# Nanobody design against a Leptotrichiaceae heavy metal transporter

The surface this nanobody covers, on a heavy metal transporter from Leptotrichiaceae, runs from the end of a helix through a short loop and into a strand. It is rich in acidic residues, with a tyrosine, a leucine and a proline among them.

The target, possibly one domain of the full protein: MKKIVGIEGMSCSHCAKKVEDAFYELPETENVKVNLDDKNAEIEFSSDIDDKIISDLIKSAGYTVTCIKNA

The starting nanobody: EVQLVESGGGLVQTGGSLRLSCTASGSISNFYHMGWYRQVPGTQYELVAGIGRRGLLRYEDSVKGRFTISRDNAKNTLYLQMNSLKPEDTGMYYCAGLLEGEREKSWGQGTQVTVSS

Predicted starting complex, target first:
């Protein structure tokens, strides 16, 4: 399953790495691509993940989720 | 590379308890996450319990309240405390985790858990 997650607060490659690491804490995460210029991340999951879990995960990493889209 | 070795499986009566251990050949602090998986009939592995590097916990619905995942980074060991065991919990249990920088999980060899009536 692929989701596109809008993320506010990423200003540099350091921030992108932190977001990537946060997604990889989920065992369901298979791949992460962070797009700084587009202010989003593309994630492949092995199974369906509740959007609330994604929002909480990113909030705990210090960033804000602006939207979540299924791709 | 890090090798994972499970132990603690065995035969137990319904309602009993077991504690599984998974000892790593290197530091477990470098894993993004670690977890316990059991093999469903056929070929699929399903996550039973997982723990993320910063402490994020994930449990399969059928084990919530009965199983507890934990880790000891100083001992490079992951644990699964299994209480109130049921015959449906019978299976081969595998320790696995994703090392930072790797694309695929590292897997142990598995330990058998058998729960009798």
């Amino acid at each position: 399953m692929k989701k596109i997650v809008g993320i506010e607060g990423m200003s540099c490659s350091h921030c992108a790495k932190k977001v990537e690491d946060a997604f990889y804490e989920l065992p369901e995460t298979e791949n992460v691509k962070v797009n700084l210029d587009d202010k989003n991340a593309e994630i492949e999951f092995s199974s369906d993940i509740d959007d609330k879990i994604i929002s909480d995960l990113i909030k705990s990493a210090g960033y804000t989720v602006t939207c979540i889209k299924n791709a | 590379e890090v090798q994972l070795v499970e132990s603690g499986g065995g035969l137990v009566q319904t309602g009993g308890s077991l504690r599984l251990s998974c000892t790593a050949s290197g530091s477990i602090s470098n894993f993004y996450h670690m977890g316990w998986y059991r093999q469903v009939p056929g070929t699929q592995y399903e996550l039973v319990a997982g723990i993320g590097r910063r402490g994020l916990l994930r449990y399969e619905d059928s084990v919530k309240g009965r199983f507890t995942i934990s880790r000891d980074n100083a001992k490079n060991t992951l644990y699964l405390q299994m209480n109130s065991l049921k015959p449906e919990d019978t299976g081969m249990y595998y320790c696995a985790g994703l090392l930072e920088g790797e694309r695929e999980k590292s897997w142990g060899q598995g330990t058998q858990v058998t729960v009798s009536s």

Numbering is sequential along each chain and follows no antibody scheme. All structures and binding changes here come from computation, and no experiment has checked them.

At the start, the binder's CDR1 residues Y32 and H33 cover the helix end and the loop. In CDR2, R53, R54 and R58 form salt bridges with target D21, E25 and E28 respectively. In CDR3, L98 rests against target Y24 and E100 pairs with target K17. Each variant is built on the best design so far, called the template.

1. R58Q is predicted to be harmful. Glutamine still lies against target P27, but it is shorter than arginine and uncharged, so the salt bridge to target E28 disappears. Binder H33 also loses its hydrogen bond to the target Y24 backbone, and binder L56 leaves target L26. The missing charge pair is a likely cause.

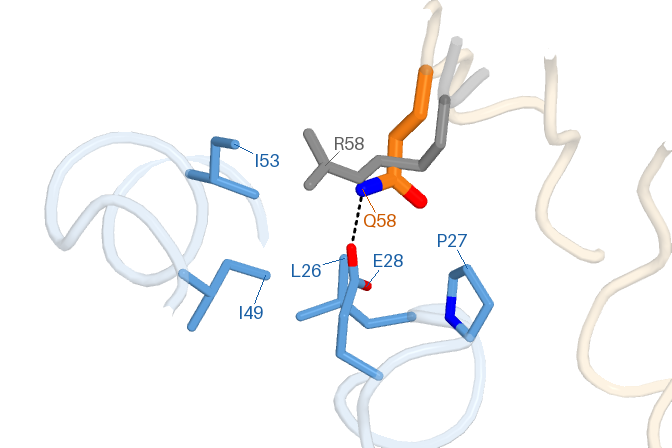
R58Q near target P27 and E28, with the old side chain in gray, the new one in orange and target residues in blue. Throughout, dashed lines are the polar contacts of just the one model drawn; a bond that most other predictions lack is treated as absent in the text.

2. G52P/R58S underperforms the template in silico by a wide margin. The variant has no reliable placement on the target, so its contacts are unknown. Serine cannot supply the salt bridge to target E28, and proline may distort CDR2 where glycine only grazes target E25. Either substitution could be responsible.

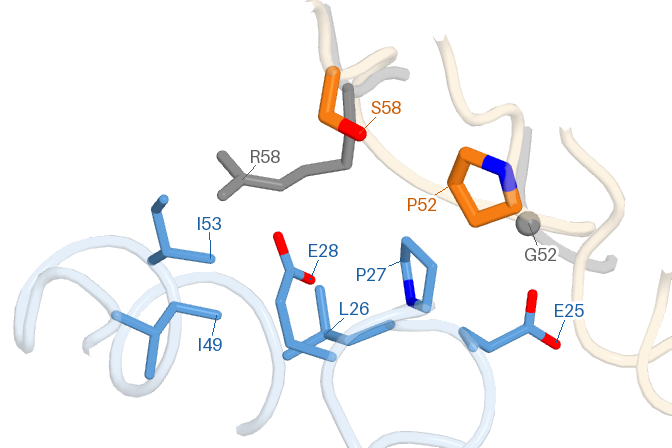
G52P/R58S beside the target stretch from E25 to E28.

3. H33M is computed to be about neutral, and the template stays. Histidine hydrogen-bonds to the backbone of target Y24 and touches L26 and P27, whereas methionine settles against E25 and P27 without that bond. Elsewhere, binder K105 gains a hydrogen bond to the target P27 backbone and binder L56 loses target L26. The gains and losses may simply cancel.

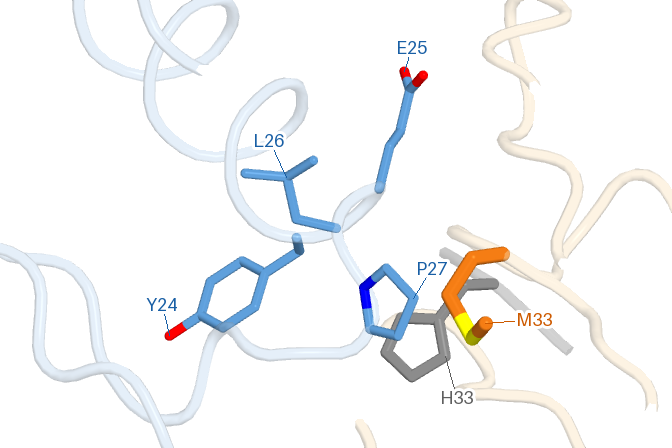
H33M with target Y24, E25, L26 and P27.

4. R54L is predicted to be helpful, and this variant becomes the template. Leucine gives up the salt bridge to target E25 but keeps the backbone hydrogen bond, and it lies against both D21 and E25. The backbones of binder R53, G55 and L56 now bond to target E25 as well, while binder Y32 loses its contacts with target K17 and D21. A glutamate cradled by several backbone groups is plausibly worth more than one flexible salt bridge.

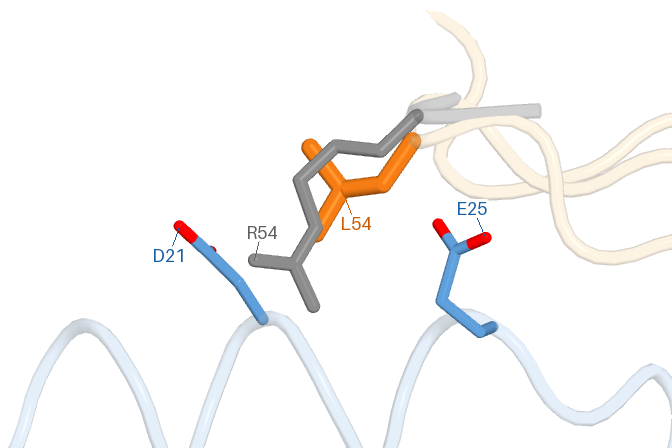
R54L near target D21 and E25, with the old binder laid onto the new pose.

5. G52R/L54Y is computed to be strongly unfavorable. No trustworthy complex emerges. Both substitutions add bulk in or beside the turn that holds target E25, where G52 made only faint contact and L54 fitted against the helix. Crowding is a reasonable guess, though it cannot be assigned to either position.

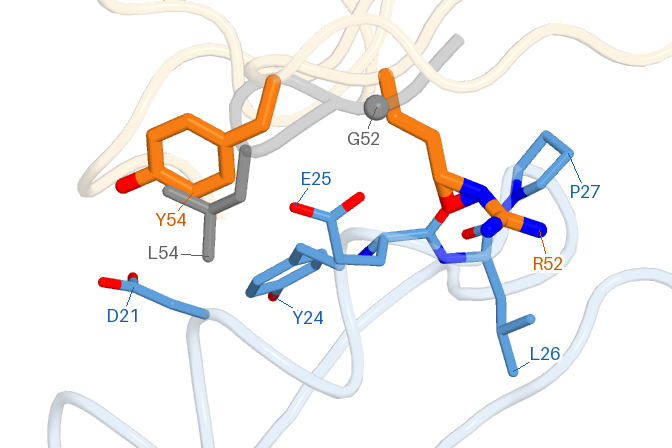
G52R/L54Y with target D21 and the stretch from Y24 to P27.

6. L98R/R103Y underperforms in silico. In the template, binder L98 touches target Y24 and E30, while R103 lies along target N31 and forms a salt bridge with E44. The new R98 keeps Y24 and bonds to the E30 backbone, but Y103 finds no lasting partner. Binder E100 also pairs with target K17, at the price of sitting near the like-charged D21. Losing the R103 contacts may outweigh the new bonds.

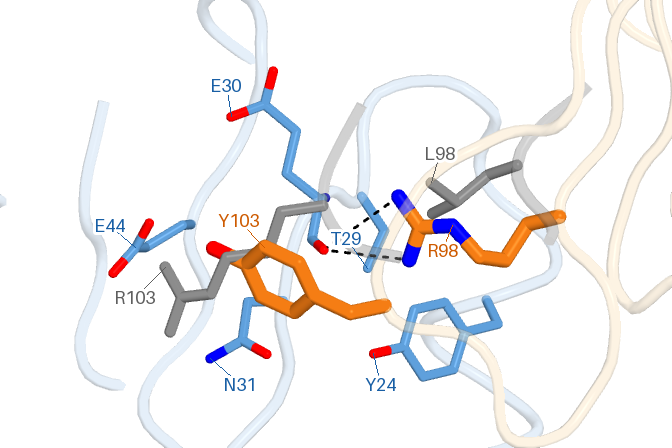
L98R/R103Y among target Y24, E30, N31 and E44.

7. Y32V/G52A is predicted to be very harmful. The nanobody cannot be placed with confidence. Valine removes the ring that met target Y24, and alanine adds a methyl group next to the turn around target E25. Either could matter, since even alanine disfavors some backbone shapes open to glycine.

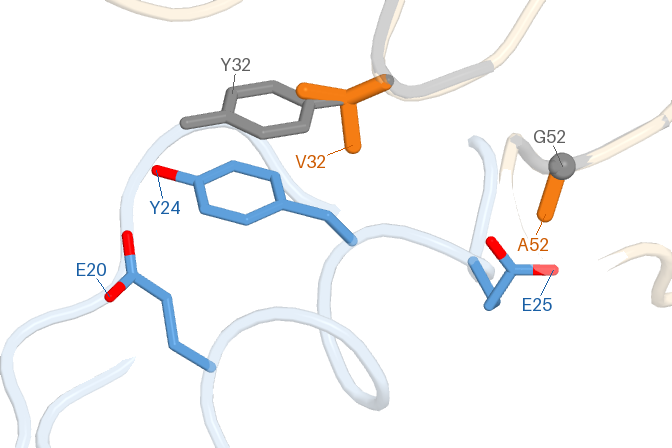
Y32V/G52A laid onto the earlier design's pose, near target E20, Y24 and E25.

8. With H33Y/R58I, the design underperforms badly in silico, and its binding geometry is unresolved. In the template, H33 bonds to the backbone of target L26 and touches P27, a spot where tyrosine may be too large. Isoleucine, meanwhile, removes the charge that paired with target E28.

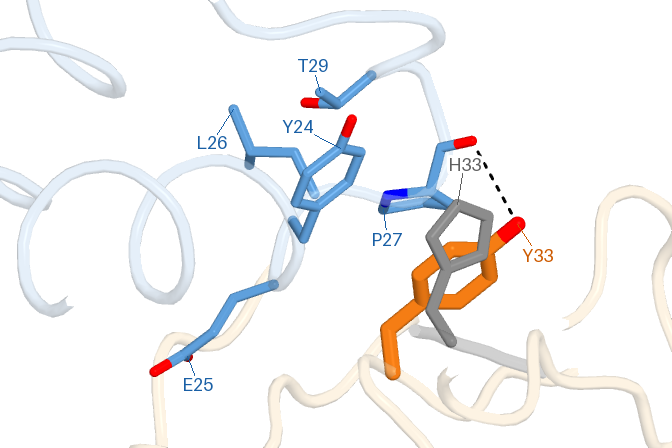
H33Y beside target Y24, L26, P27 and T29.

9. Y32I/R103S is computed to be highly unfavorable. There is no dependable model of the complex to inspect. The pair removes both the ring against target Y24 and the arginine that reaches target N31 and E44, so it may weaken the hold of CDR1 and CDR3 at once.

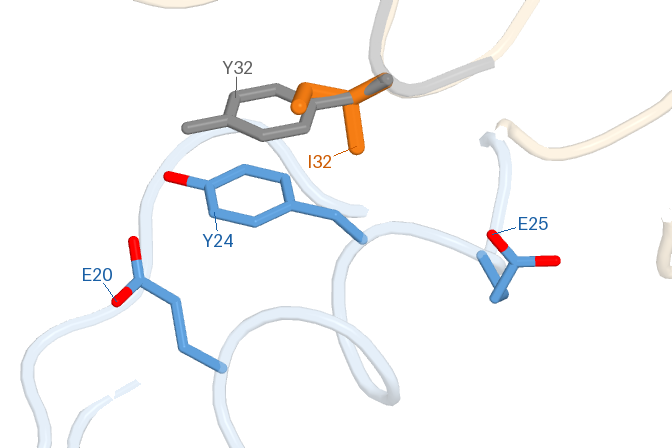
Y32I laid onto the earlier design's pose, with target E20, Y24 and E25.

10. Y32M/H33Y is predicted to do substantial harm, and it yields no convincing bound arrangement. Methionine offers target Y24 a flexible chain in place of a flat ring, while tyrosine probably cannot reproduce histidine's bond to the target L26 backbone. Their separate effects are unknown.

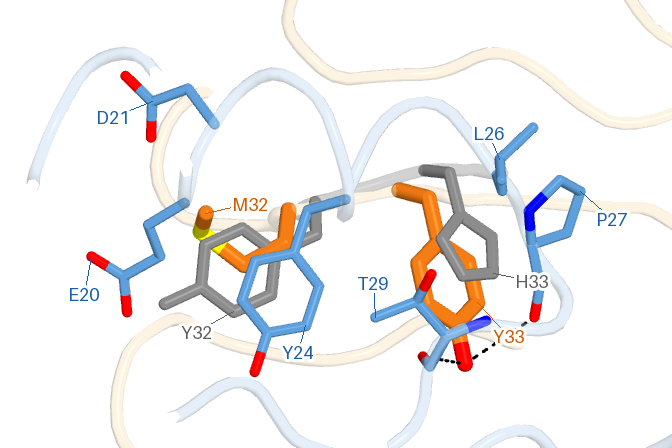
Y32M/H33Y with target D21, Y24, L26 and P27.

11. E102R/K105R outperforms the template in silico, and both substitutions are carried forward. Binder position 102 only brushes target E30, before and after. Binder K105 had a hydrogen bond to the target P27 backbone, whereas R105 just skims P27 and S46. These contacts do not explain the gain. Swapping a negative charge for a positive one may suit the acidic surface, but neither substitution is tested alone.

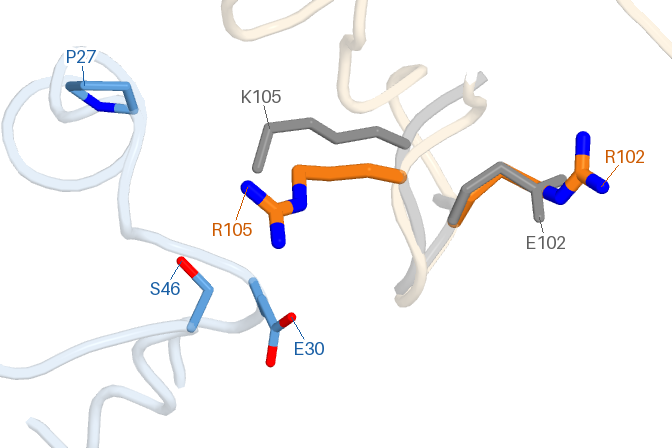
E102R/K105R near target P27, E30 and S46.

12. Y32H is computed to be favorable and joins the template. Histidine rests against target Y24 just as tyrosine did, so the contacts offer no clear reason. Perhaps the smaller ring keeps a flat face against the target while fitting more easily.

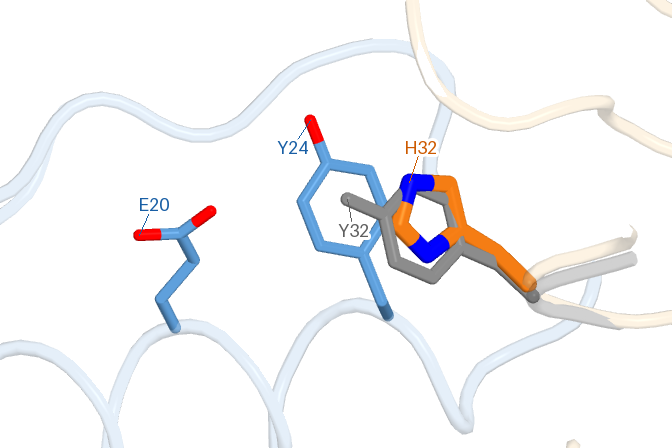
Y32H with target E20 and Y24.

13. For R53K/L98M, the predicted effect is very harmful. Lysine preserves the backbone hydrogen bond to target E25. Methionine keeps target E30 but loses Y24. Binder R105 gains a salt bridge to target E30 and hydrogen bonds to S46 and the P27 backbone, yet these do not rescue the variant. The lost packing against Y24 is a plausible cause, though the lysine may contribute.

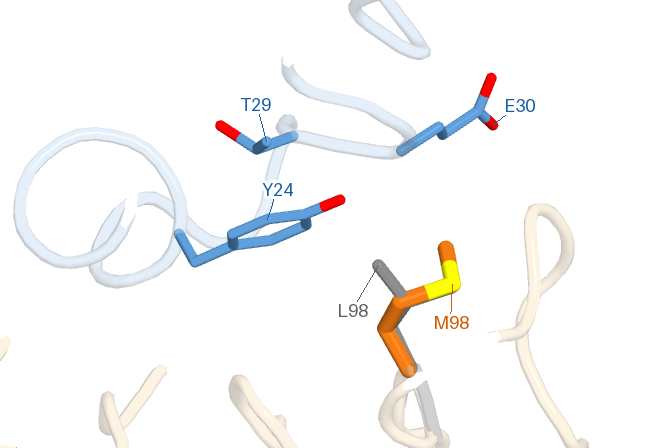
L98M beside target Y24, T29 and E30.

14. L56T/L98A greatly underperforms in silico. Threonine retains the contacts with target E25 and adds a hydrogen bond to it. Alanine, however, makes no steady contact where leucine spanned target Y24 and E30. Binder R103 also slips off target N31, while R105 gains a bond to the target P27 backbone. Again, extra polar bonds seem unable to replace leucine's packing, although both substitutions remove a leucine here.

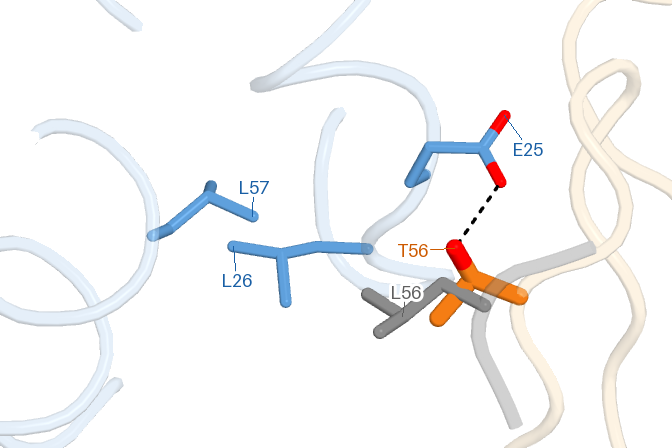
L56T with target E25, L26 and L57.

15. H32L is computed to be strongly unfavorable. Leucine touches target D21 as well as Y24, but the interface around it shifts. Binder H33 trades its hydrogen bonds to the backbones of target L26 and T29 for one to the Y24 backbone, and binder L98 loses target E30. Binder L47 and L56 gain contacts with target E28 and L26 respectively. A ring at position 32 may help seat the neighboring H33 against the loop.

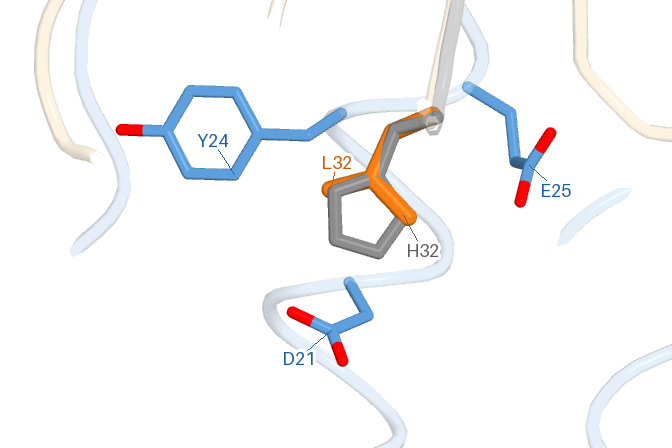
H32L near target D21, Y24 and E25, with the old binder laid onto the new pose.

16. R58I is predicted to be very harmful. Isoleucine maintains the contact with target P27, and the only interaction lost is the salt bridge to target E28. Together with R58Q, this suggests that covering the proline is not enough without the positive charge.

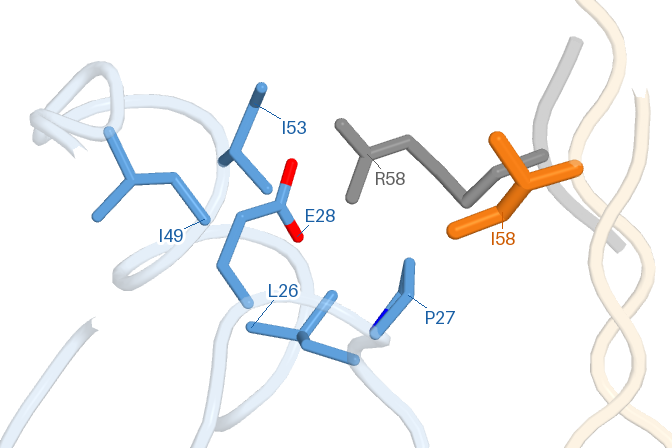
R58I beside target L26, P27 and E28.

17. N30S is predicted to be harmless but brings no clear gain, so it is not kept. Neither asparagine nor serine at this CDR1 position makes lasting contact with the target, which fits the lack of effect.

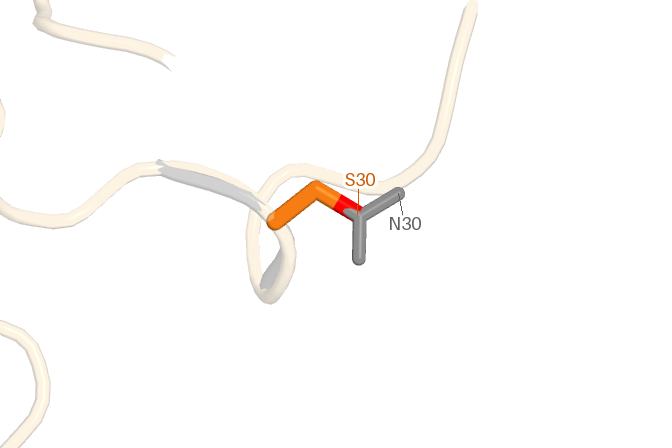
N30S, with no target residue close enough to be drawn.

The best design is the one from variant 12, carrying Y32H/R54L/E102R/K105R. It far outperforms the starting nanobody in silico, and its interface is modelled with confidence.

Its sequence: EVQLVESGGGLVQTGGSLRLSCTASGSISNFHHMGWYRQVPGTQYELVAGIGRLGLLRYEDSVKGRFTISRDNAKNTLYLQMNSLKPEDTGMYYCAGLLEGRRERSWGQGTQVTVSS

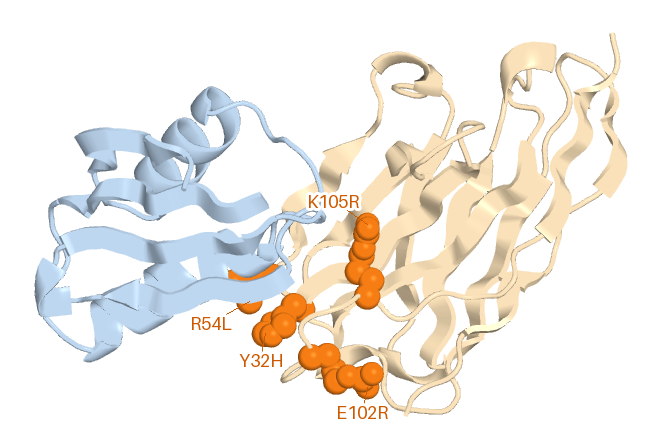
The final complex, with the target in pale blue, the binder in pale orange and the side chains that differ from the start as orange spheres.

Against this target, the predictions favor a binder that holds two glutamates in different ways. Target E25 is gripped by the backbone of binder residues 53 to 56, an arrangement that appears when leucine replaces arginine at 54. Target E28 calls for a positive side chain, supplied by binder R58, which also covers target P27.

In CDR1, they favor a ring at 32 against target Y24, with histidine ahead of tyrosine. Histidine at 33 bonds to the backbone of target L26 and T29, although methionine is tolerated there in the starting design. In CDR3, the favored design keeps leucine at 98 against target Y24 and E30, and arginine at 103 reaching N31 and E44. It also adds arginines at 102 and 105, but all the CDR3 evidence comes from paired substitutions.

The clearest things to avoid are an uncharged residue at binder position 58 and leucine at 32. Replacing G52, L98 or R103, or putting tyrosine at 33, also fares poorly each time, though always alongside another substitution. Extra hydrogen bonds are no guarantee of better predicted binding when existing packing is lost.